# Side-chain replacements in a minibinder against a Brevundimonas CPCC protein

A tyrosine set in a strand is the landmark of this site on the cysteine-rich CPCC domain-containing protein from an unclassified Brevundimonas. The site also includes several glutamates, a glycine-rich loop and a helix bearing aromatic side chains.

Target sequence: MNGLGGVTCACCGYRTLSEGPGGYEICRVCWWEDDPVQLASPLLRGGANTVSLAEAQLYFISAGVSDPSFTVHVRPPADDEVADPAWRPWNARMDAEGDRTIRTGLDYFHAVGLGPDSPYWLKA

The starting design is a 63-residue minibinder with two main helices and no reliably predicted position on the target.

Starting sequence: MSEILEGRILSPRQKRALNELIAMLIDLLENYDDSTDPEEFRAAVAFFLKNIYRIIRHADEDQ

The predicted pose of the binder on its target:
Amino acid sequence: MNGLGGVTCACCGYRTLSEGPGGYEICRVCWWEDDPVQLASPLLRGGANTVSLAEAQLYFISAGVSDPSFTVHVRPPADDEVADPAWRPWNARMDAEGDRTIRTGLDYFHAVGLGPDSPYWLKA
Amino acid sequence: MSEILEGRILSPRQKRALNELIAMLIDLLENYDDSTDPEEFRAAVAFFLKNIYRIIRHADEDQ
Repeated sequence: MNGLGGVTCACCGYRTLSEGPGGYEICRVCWWEDDPVQLASPLLRGGANTVSLAEAQLYFISAGVSDPSFTVHVRPPADDEVADPAWRPWNARMDAEGDRTIRTGLDYFHAVGLGPDSPYWLKA
Repeated sequence: MSEILEGRILSPRQKRALNELIAMLIDLLENYDDSTDPEEFRAAVAFFLKNIYRIIRHADEDQ
């Protein structure tokens, strides 16, 4: 943690989470669930969230919610849920996603554990 | 341990995430053999158990 409060939600970029990254916590602002596999593979559908992280970011930009089915749950960020200045939306030109098929428990673990634990927006 | 399931209600997506982690952990255990790196196996088991616990810990958040 950088001492600015919470952990950054990958979908909305606000520091809304109490643990992580990838702690399966639900962001109160956009209602995205912080699935470590979807964090590592932003185009993966069908994790903790039905939609991919990349899709959820687009929904948030357009409608303030990670998935239209959660519209009744979302709220604006609280005063202490500040935007992370390092965060940016996932971008296919800058953020290559490897062609990884998750078939086994080791594949799942490697999707999170063998790469850098850092989110895509923190990679140099 | 005694607080892990104390009156908690899992949402559909929390149930899906938990089912996925359990299925992957079962797959990891069923495919253990002489070629499996024991240190990597231990780390993977710990990863799955930790995240199963986290999902249950956050069960009331998706209400």

All structures and effects described here come from a structural model, so they are plausible predictions that no measurement has verified.

## Variant 1: Ala43 to Arg, Arg57 to Lys, Glu61 to Asp

Where these replacements are made in the second helix, the binder's predicted affinity is roughly preserved. Arg43 lies against target Phe109, and Lys57 forms a salt bridge with target Glu19. Asp61 meets target Arg28 through a salt bridge and a backbone hydrogen bond. The charges are complementary, yet they bring no clear advantage, and the starting design stays.

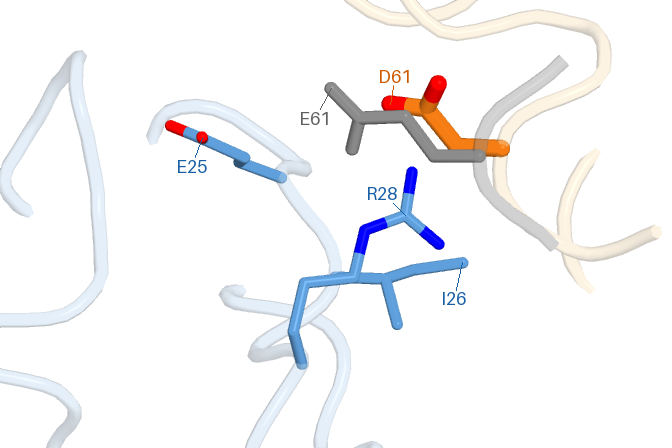
Binder Glu61 to Asp near target Glu25, Ile26 and Arg28, with the old side chain gray, the new one orange and target residues blue. These views use one predicted model apiece and draw its polar contacts as dashes; the description keeps to bonds found in a majority of the models.

## Variant 2: Met24 to Tyr, Glu40 to Val

Carrying this pair, the binder forms a predicted interaction with the target that about matches that of the starting design. Tyr24, in the first helix, rests on target Ile102, Thr104, Gly105 and Tyr108 and hydrogen-bonds to the Ile102 backbone. Val40, in the second, touches target Phe109. There appears to be room for a ring at position 24, but neither replacement is kept.

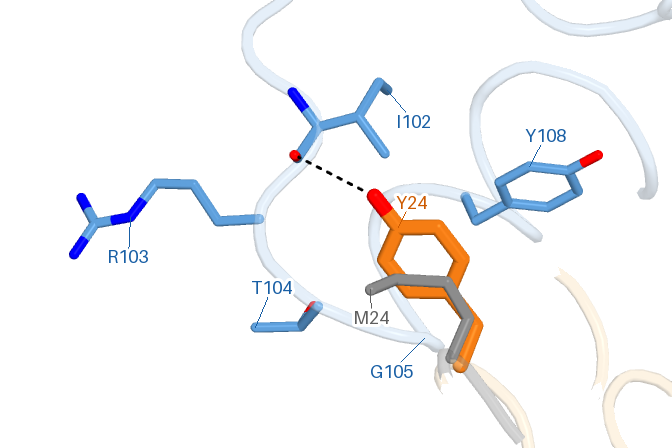
Binder Met24 to Tyr beside target Ile102, Thr104, Gly105 and Tyr108.

## Variant 3: Phe48 to Met, Ile55 to Pro

Grafting these replacements onto the starting design loosens its modelled grip on the target. No dependable binding arrangement emerges. Proline lacks the backbone hydrogen that helical bonding needs, so it may distort the second helix, although the loss of the Phe48 ring could also matter.

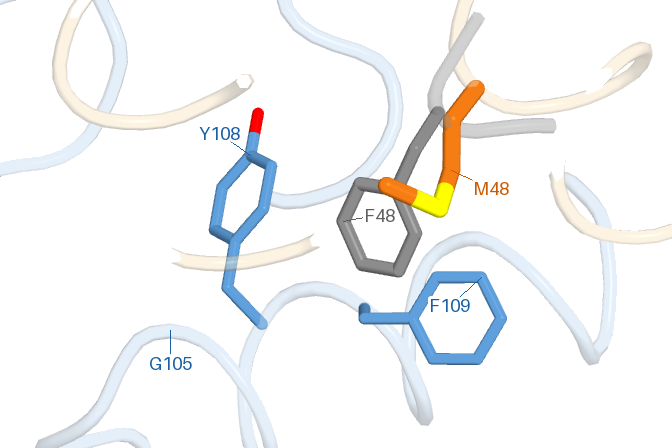
Binder Phe48 to Met with target Gly105, Tyr108 and Phe109.

## Variant 4: Arg13 to His, Glu40 to Arg

Incorporating these two is expected to reduce affinity. The first helix trades a long cation for a mostly neutral ring, and a charge on the second is reversed. The binder's placement remains uncertain, so contacts cannot explain the decline.

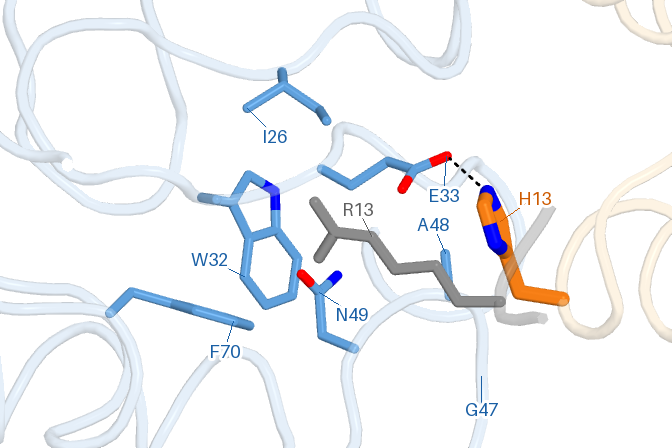
Binder Arg13 to His among target Ile26, Glu33, Ala48 and Phe70.

## Variant 5: Ile55 to Ser, Arg57 to Ala, Gln63 to Glu

After these replacements, the binder shows a predicted loss in affinity relative to the starting design. The second helix gives up a branched hydrophobic group and a positive charge, while the tail gains an acid. Losing nonpolar surface may be costly, but there is no trustworthy complex in which to check this.

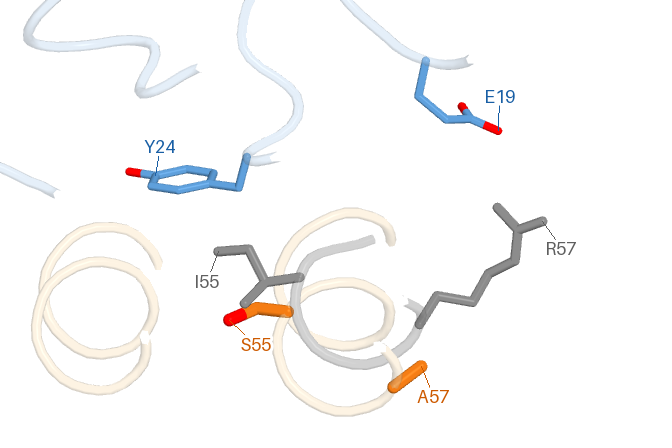
Binder Ile55 to Ser and Arg57 to Ala near target Glu19 and Tyr24.

## Variant 6: Arg54 to Ser, Ile55 to Phe

Judged against the starting design, this second-helix pair confers diminished predicted binding. The binding geometry is unresolved. Phenylalanine keeps position 55 hydrophobic, so the cost may lie in its bulkier shape, the removal of the neighboring arginine, or both.

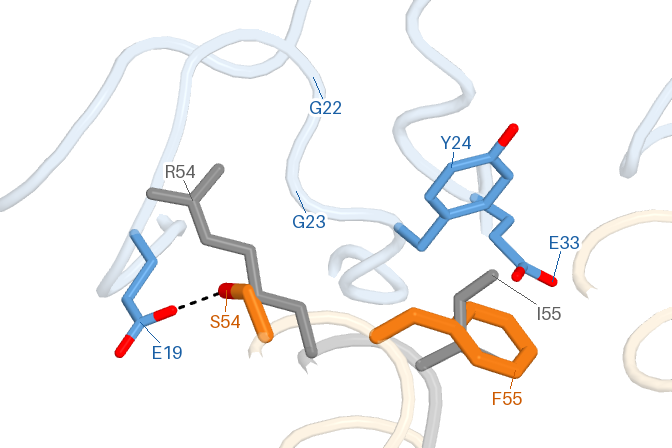
Binder Arg54 to Ser and Ile55 to Phe with target Glu19, Gly23, Tyr24 and Glu33.

## Variant 7: Gln14 to Val, Arg16 to Gln, Ala44 to Met

Where these three are introduced, computed affinity falls. Valine is less comfortable in a helix than glutamine, position 16 loses its charge, and methionine adds bulk to the second helix. With no settled placement, these possible causes cannot be separated.

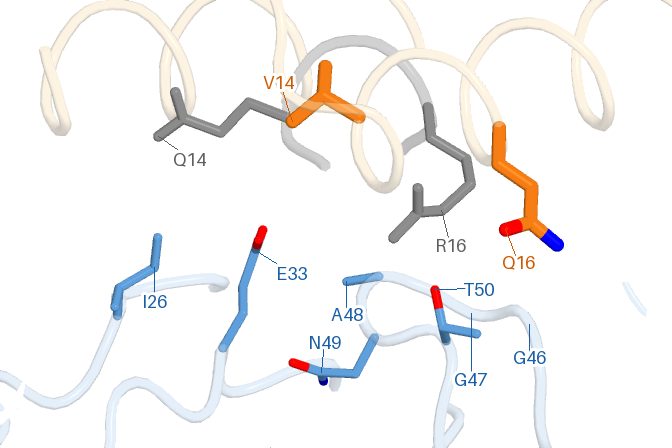
Binder Arg16 to Gln and Gln14 to Val near target Ile26, Glu33, Gly46 and Ala48.

## Variant 8: Phe48 to Ser, Ile55 to Gln, Glu61 to Trp

With this set, the binder's modelled interaction is weaker than that of the starting design. Two hydrophobic positions on one face of the second helix become polar, and a large ring near its end apparently fails to compensate. Where the binder sits remains in doubt.

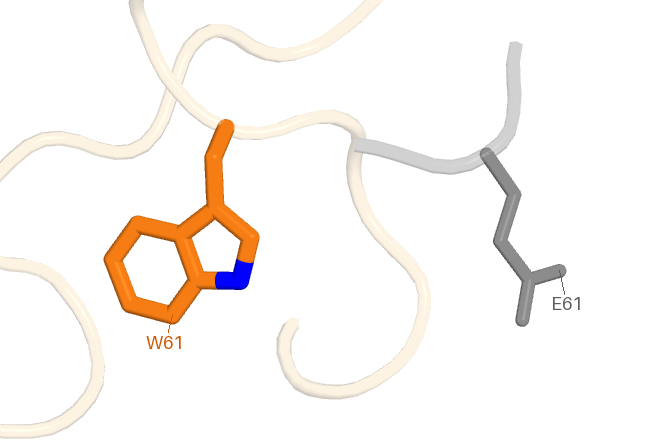
Binder Glu61 to Trp, with the old binder laid onto the new pose and no target residue close enough to draw.

## Variant 9: Arg13 to Ser, Met24 to Ile, Phe48 to Leu

Grafting this trio onto the starting design is predicted to weaken its hold. Position 13 becomes short and neutral, position 24 becomes branched, and position 48 loses its ring. Reduced side-chain reach is a possible cause, though no reliable contacts support it.

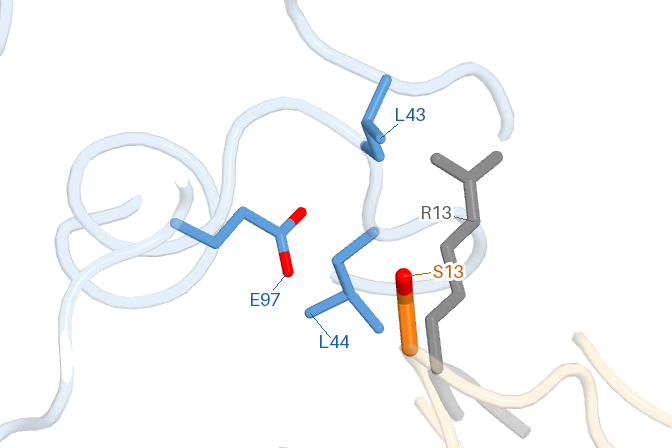
Binder Arg13 to Ser near target Leu43, Leu44 and Glu97, with the old binder overlaid on the new pose.

## Variant 10: Arg16 to Leu, Arg57 to Tyr

Incorporating both replacements lowers predicted affinity. Each helix loses an arginine, which could lessen attraction to the site's acidic residues. That reading is tentative because the variant finds no convincing position.

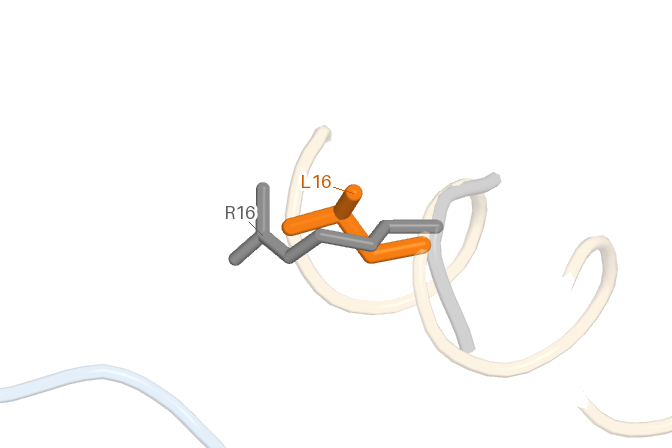
Binder Arg16 to Leu, with the old binder superimposed on the new pose and no target residue within drawing range.

## Variant 11: Leu28 to Glu, Asp60 to Thr, Glu61 to Arg

After these replacements, the binder is expected to lose affinity relative to the starting design. A hydrophobic position in the first helix becomes charged, and the end of the second loses two acids. The complex is too uncertain to show which matters.

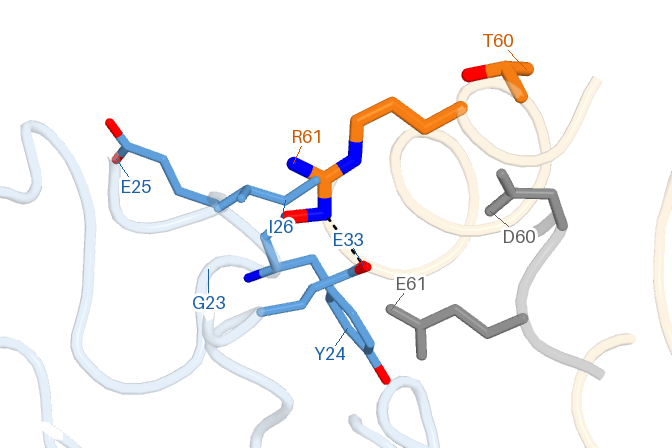
Binder Glu61 to Arg and Asp60 to Thr near target Tyr24, Glu25, Ile26 and Glu33, with the old binder laid onto the new pose.

## Variant 12: Arg16 to His, Leu28 to His

Compared with the starting design, these two histidines confer poorer computed binding. In the first helix, they reproduce neither arginine's steady charge nor leucine's nonpolar surface. No well-defined interface is available to explain the result further.

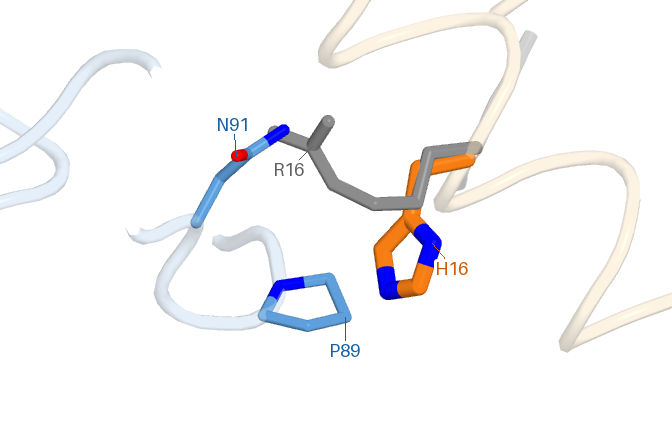
Binder Arg16 to His near target Pro89 and Asn91, with the old binder overlaid on the new pose.

## Variant 13: Leu21 to Phe, Leu28 to Phe, Glu61 to Asp

Where these replacements are made, predicted affinity drops. Two first-helix leucines become larger, flatter rings that may fit poorly, while the acid at position 61 shortens. The binder cannot be placed with confidence, and the starting design remains the best design so far.

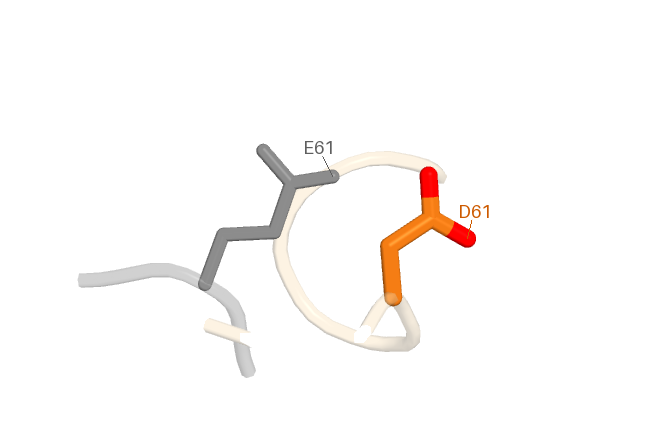
Binder Glu61 to Asp, with the old binder superimposed on the new pose and no target residue near enough to show.

## Variant 14: Arg13 to Gln, Ala17 to Gly, Glu61 to Asp

Carrying these three, the binder forms a stronger predicted interaction than the best design so far, and it takes up a defined position. Gln13, in the first helix, nestles against target Ile26, Glu33 and Phe70 and hydrogen-bonds to the backbone of target Trp31. Gly17 only grazes target Ala48, and Asp61 makes no lasting contact.

The contacts point to Gln13, whose neutral amide may suit a partly hydrophobic spot with a backbone group available for bonding. It is not tested alone, however, so the credit stays with the set. All three replacements are carried forward.

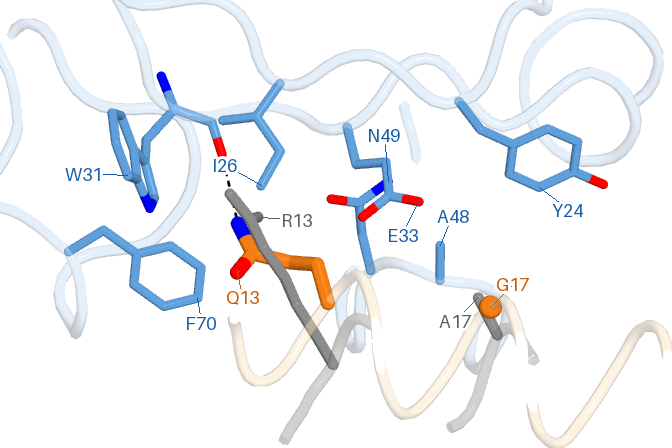
Binder Arg13 to Gln and Ala17 to Gly among target Tyr24, Ile26, Trp31, Glu33, Ala48 and Phe70.

## Variant 15: Gly17 to Ala, His58 to Lys

Grafting this pair onto the best design so far improves its modelled grip. Where Gly17 brushes target Ala48, the restored alanine sets its methyl against target Tyr24. In the second helix, His58 simply leans on target Glu19 and Glu25, whereas Lys58 forms a salt bridge with Glu19, hydrogen-bonds to target Ser18 and still touches Glu25. Binder Gln13 and Arg16 also gain contacts with target Ala48 and Gly46, respectively.

Alanine probably steadies the helix, and lysine's dependable positive charge should suit this acidic patch. Either or both could account for the gain, and both are kept.

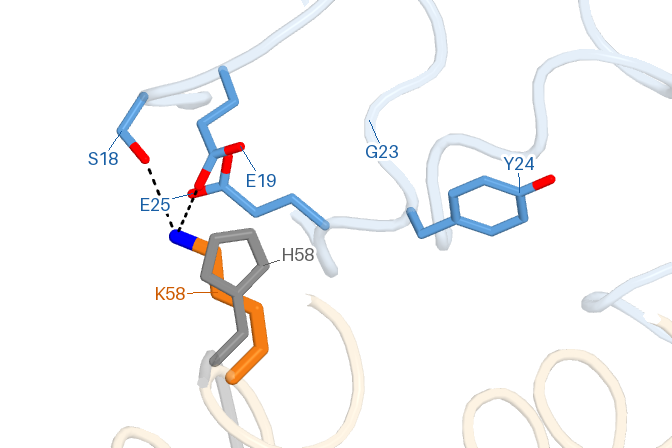
Binder His58 to Lys beside target Ser18, Glu19, Tyr24 and Glu25.

## Variant 16: Gln14 to His, Glu20 to Gln, Met24 to Trp

Incorporating these first-helix replacements is predicted to boost affinity greatly over the best design so far. His14 retains glutamine's contact with target Ile26 and its backbone hydrogen bond to target Glu33, and adds a further hydrogen bond to that glutamate.

Binder Glu20 touches target Tyr108 but sits near the like charge of target Asp35. Neutral Gln20 instead hydrogen-bonds to the backbone of target Gly46 and lies against Gly47, presumably relieving repulsion. Binder Met24 covers target Thr104, Gly105 and Tyr108, and the broader Trp24 extends that coverage to Ile102 and Arg103.

Elsewhere, binder Phe47 loses contact with target Gly113. All three replacements are kept, but their shares are unknown. The even result with tyrosine in variant 2 cautions against crediting a ring at position 24 alone.

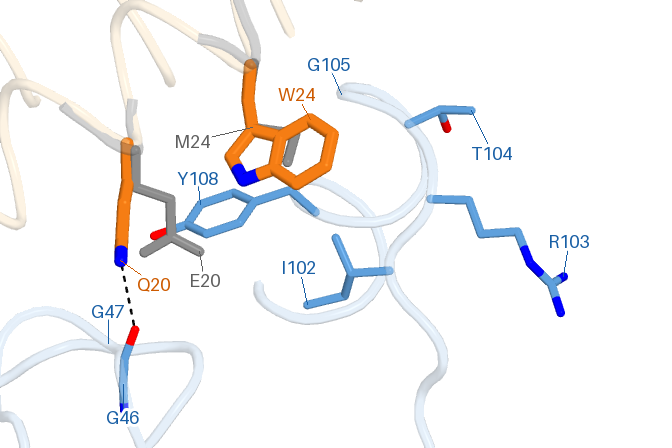
Binder Met24 to Trp and Glu20 to Gln with target Gly46, Gly47, Ile102, Arg103 and Tyr108.

## The resulting design

Variant 16 is the best design overall, with far better predicted binding than the start and a confidently modelled interface. It carries Gln13, His14, Gln20, Trp24, Lys58 and Asp61, with position 17 back to alanine.

Final sequence: MSEILEGRILSPQHKRALNQLIAWLIDLLENYDDSTDPEEFRAAVAFFLKNIYRIIRKADDDQ

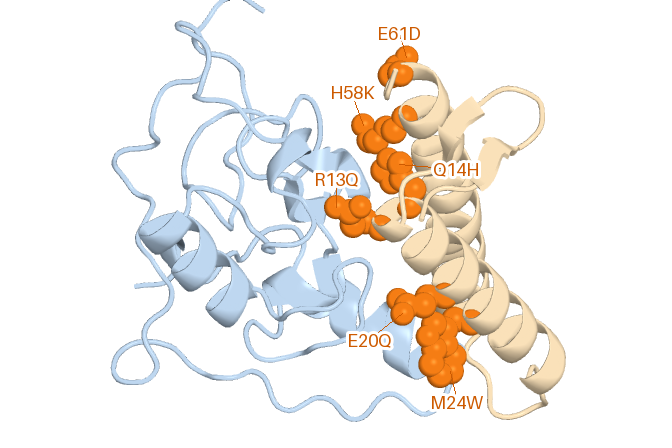
The whole final complex, with the target pale blue, the binder pale orange and side chains that differ from the start as orange spheres.

## What this target wants from a binder

The predictions favor hydrogen-bonding side chains early in the binder's first helix: Gln13 for the backbone of target Trp31, His14 for target Glu33 and Gln20 for the backbone of target Gly46.

They also favor broad nonpolar coverage. Binder Ala17, Leu21 and Ile55 gather around target Tyr24. Binder Trp24 spreads over target Ile102 to Gly105 and Tyr108, while binder Leu28, Ala44, Phe47 and Phe48 cover the target helix that carries Tyr108 and Phe109.

Toward the binder's C-terminus, complementary charge is favored. Binder Arg54 and Lys58 pair with target Glu19, Lys58 also with target Glu25, and binder Asp62 with target Arg28.

The predictions argue against an acid at binder position 20, near target Asp35, and against proline within the second helix. Every variant that replaces binder Arg16, Leu28, Phe48 or Ile55 also fares worse. Those replacements always come with others and in uncertain complexes, but all four residues touch the target in the final model, so the predictions favor leaving them in place.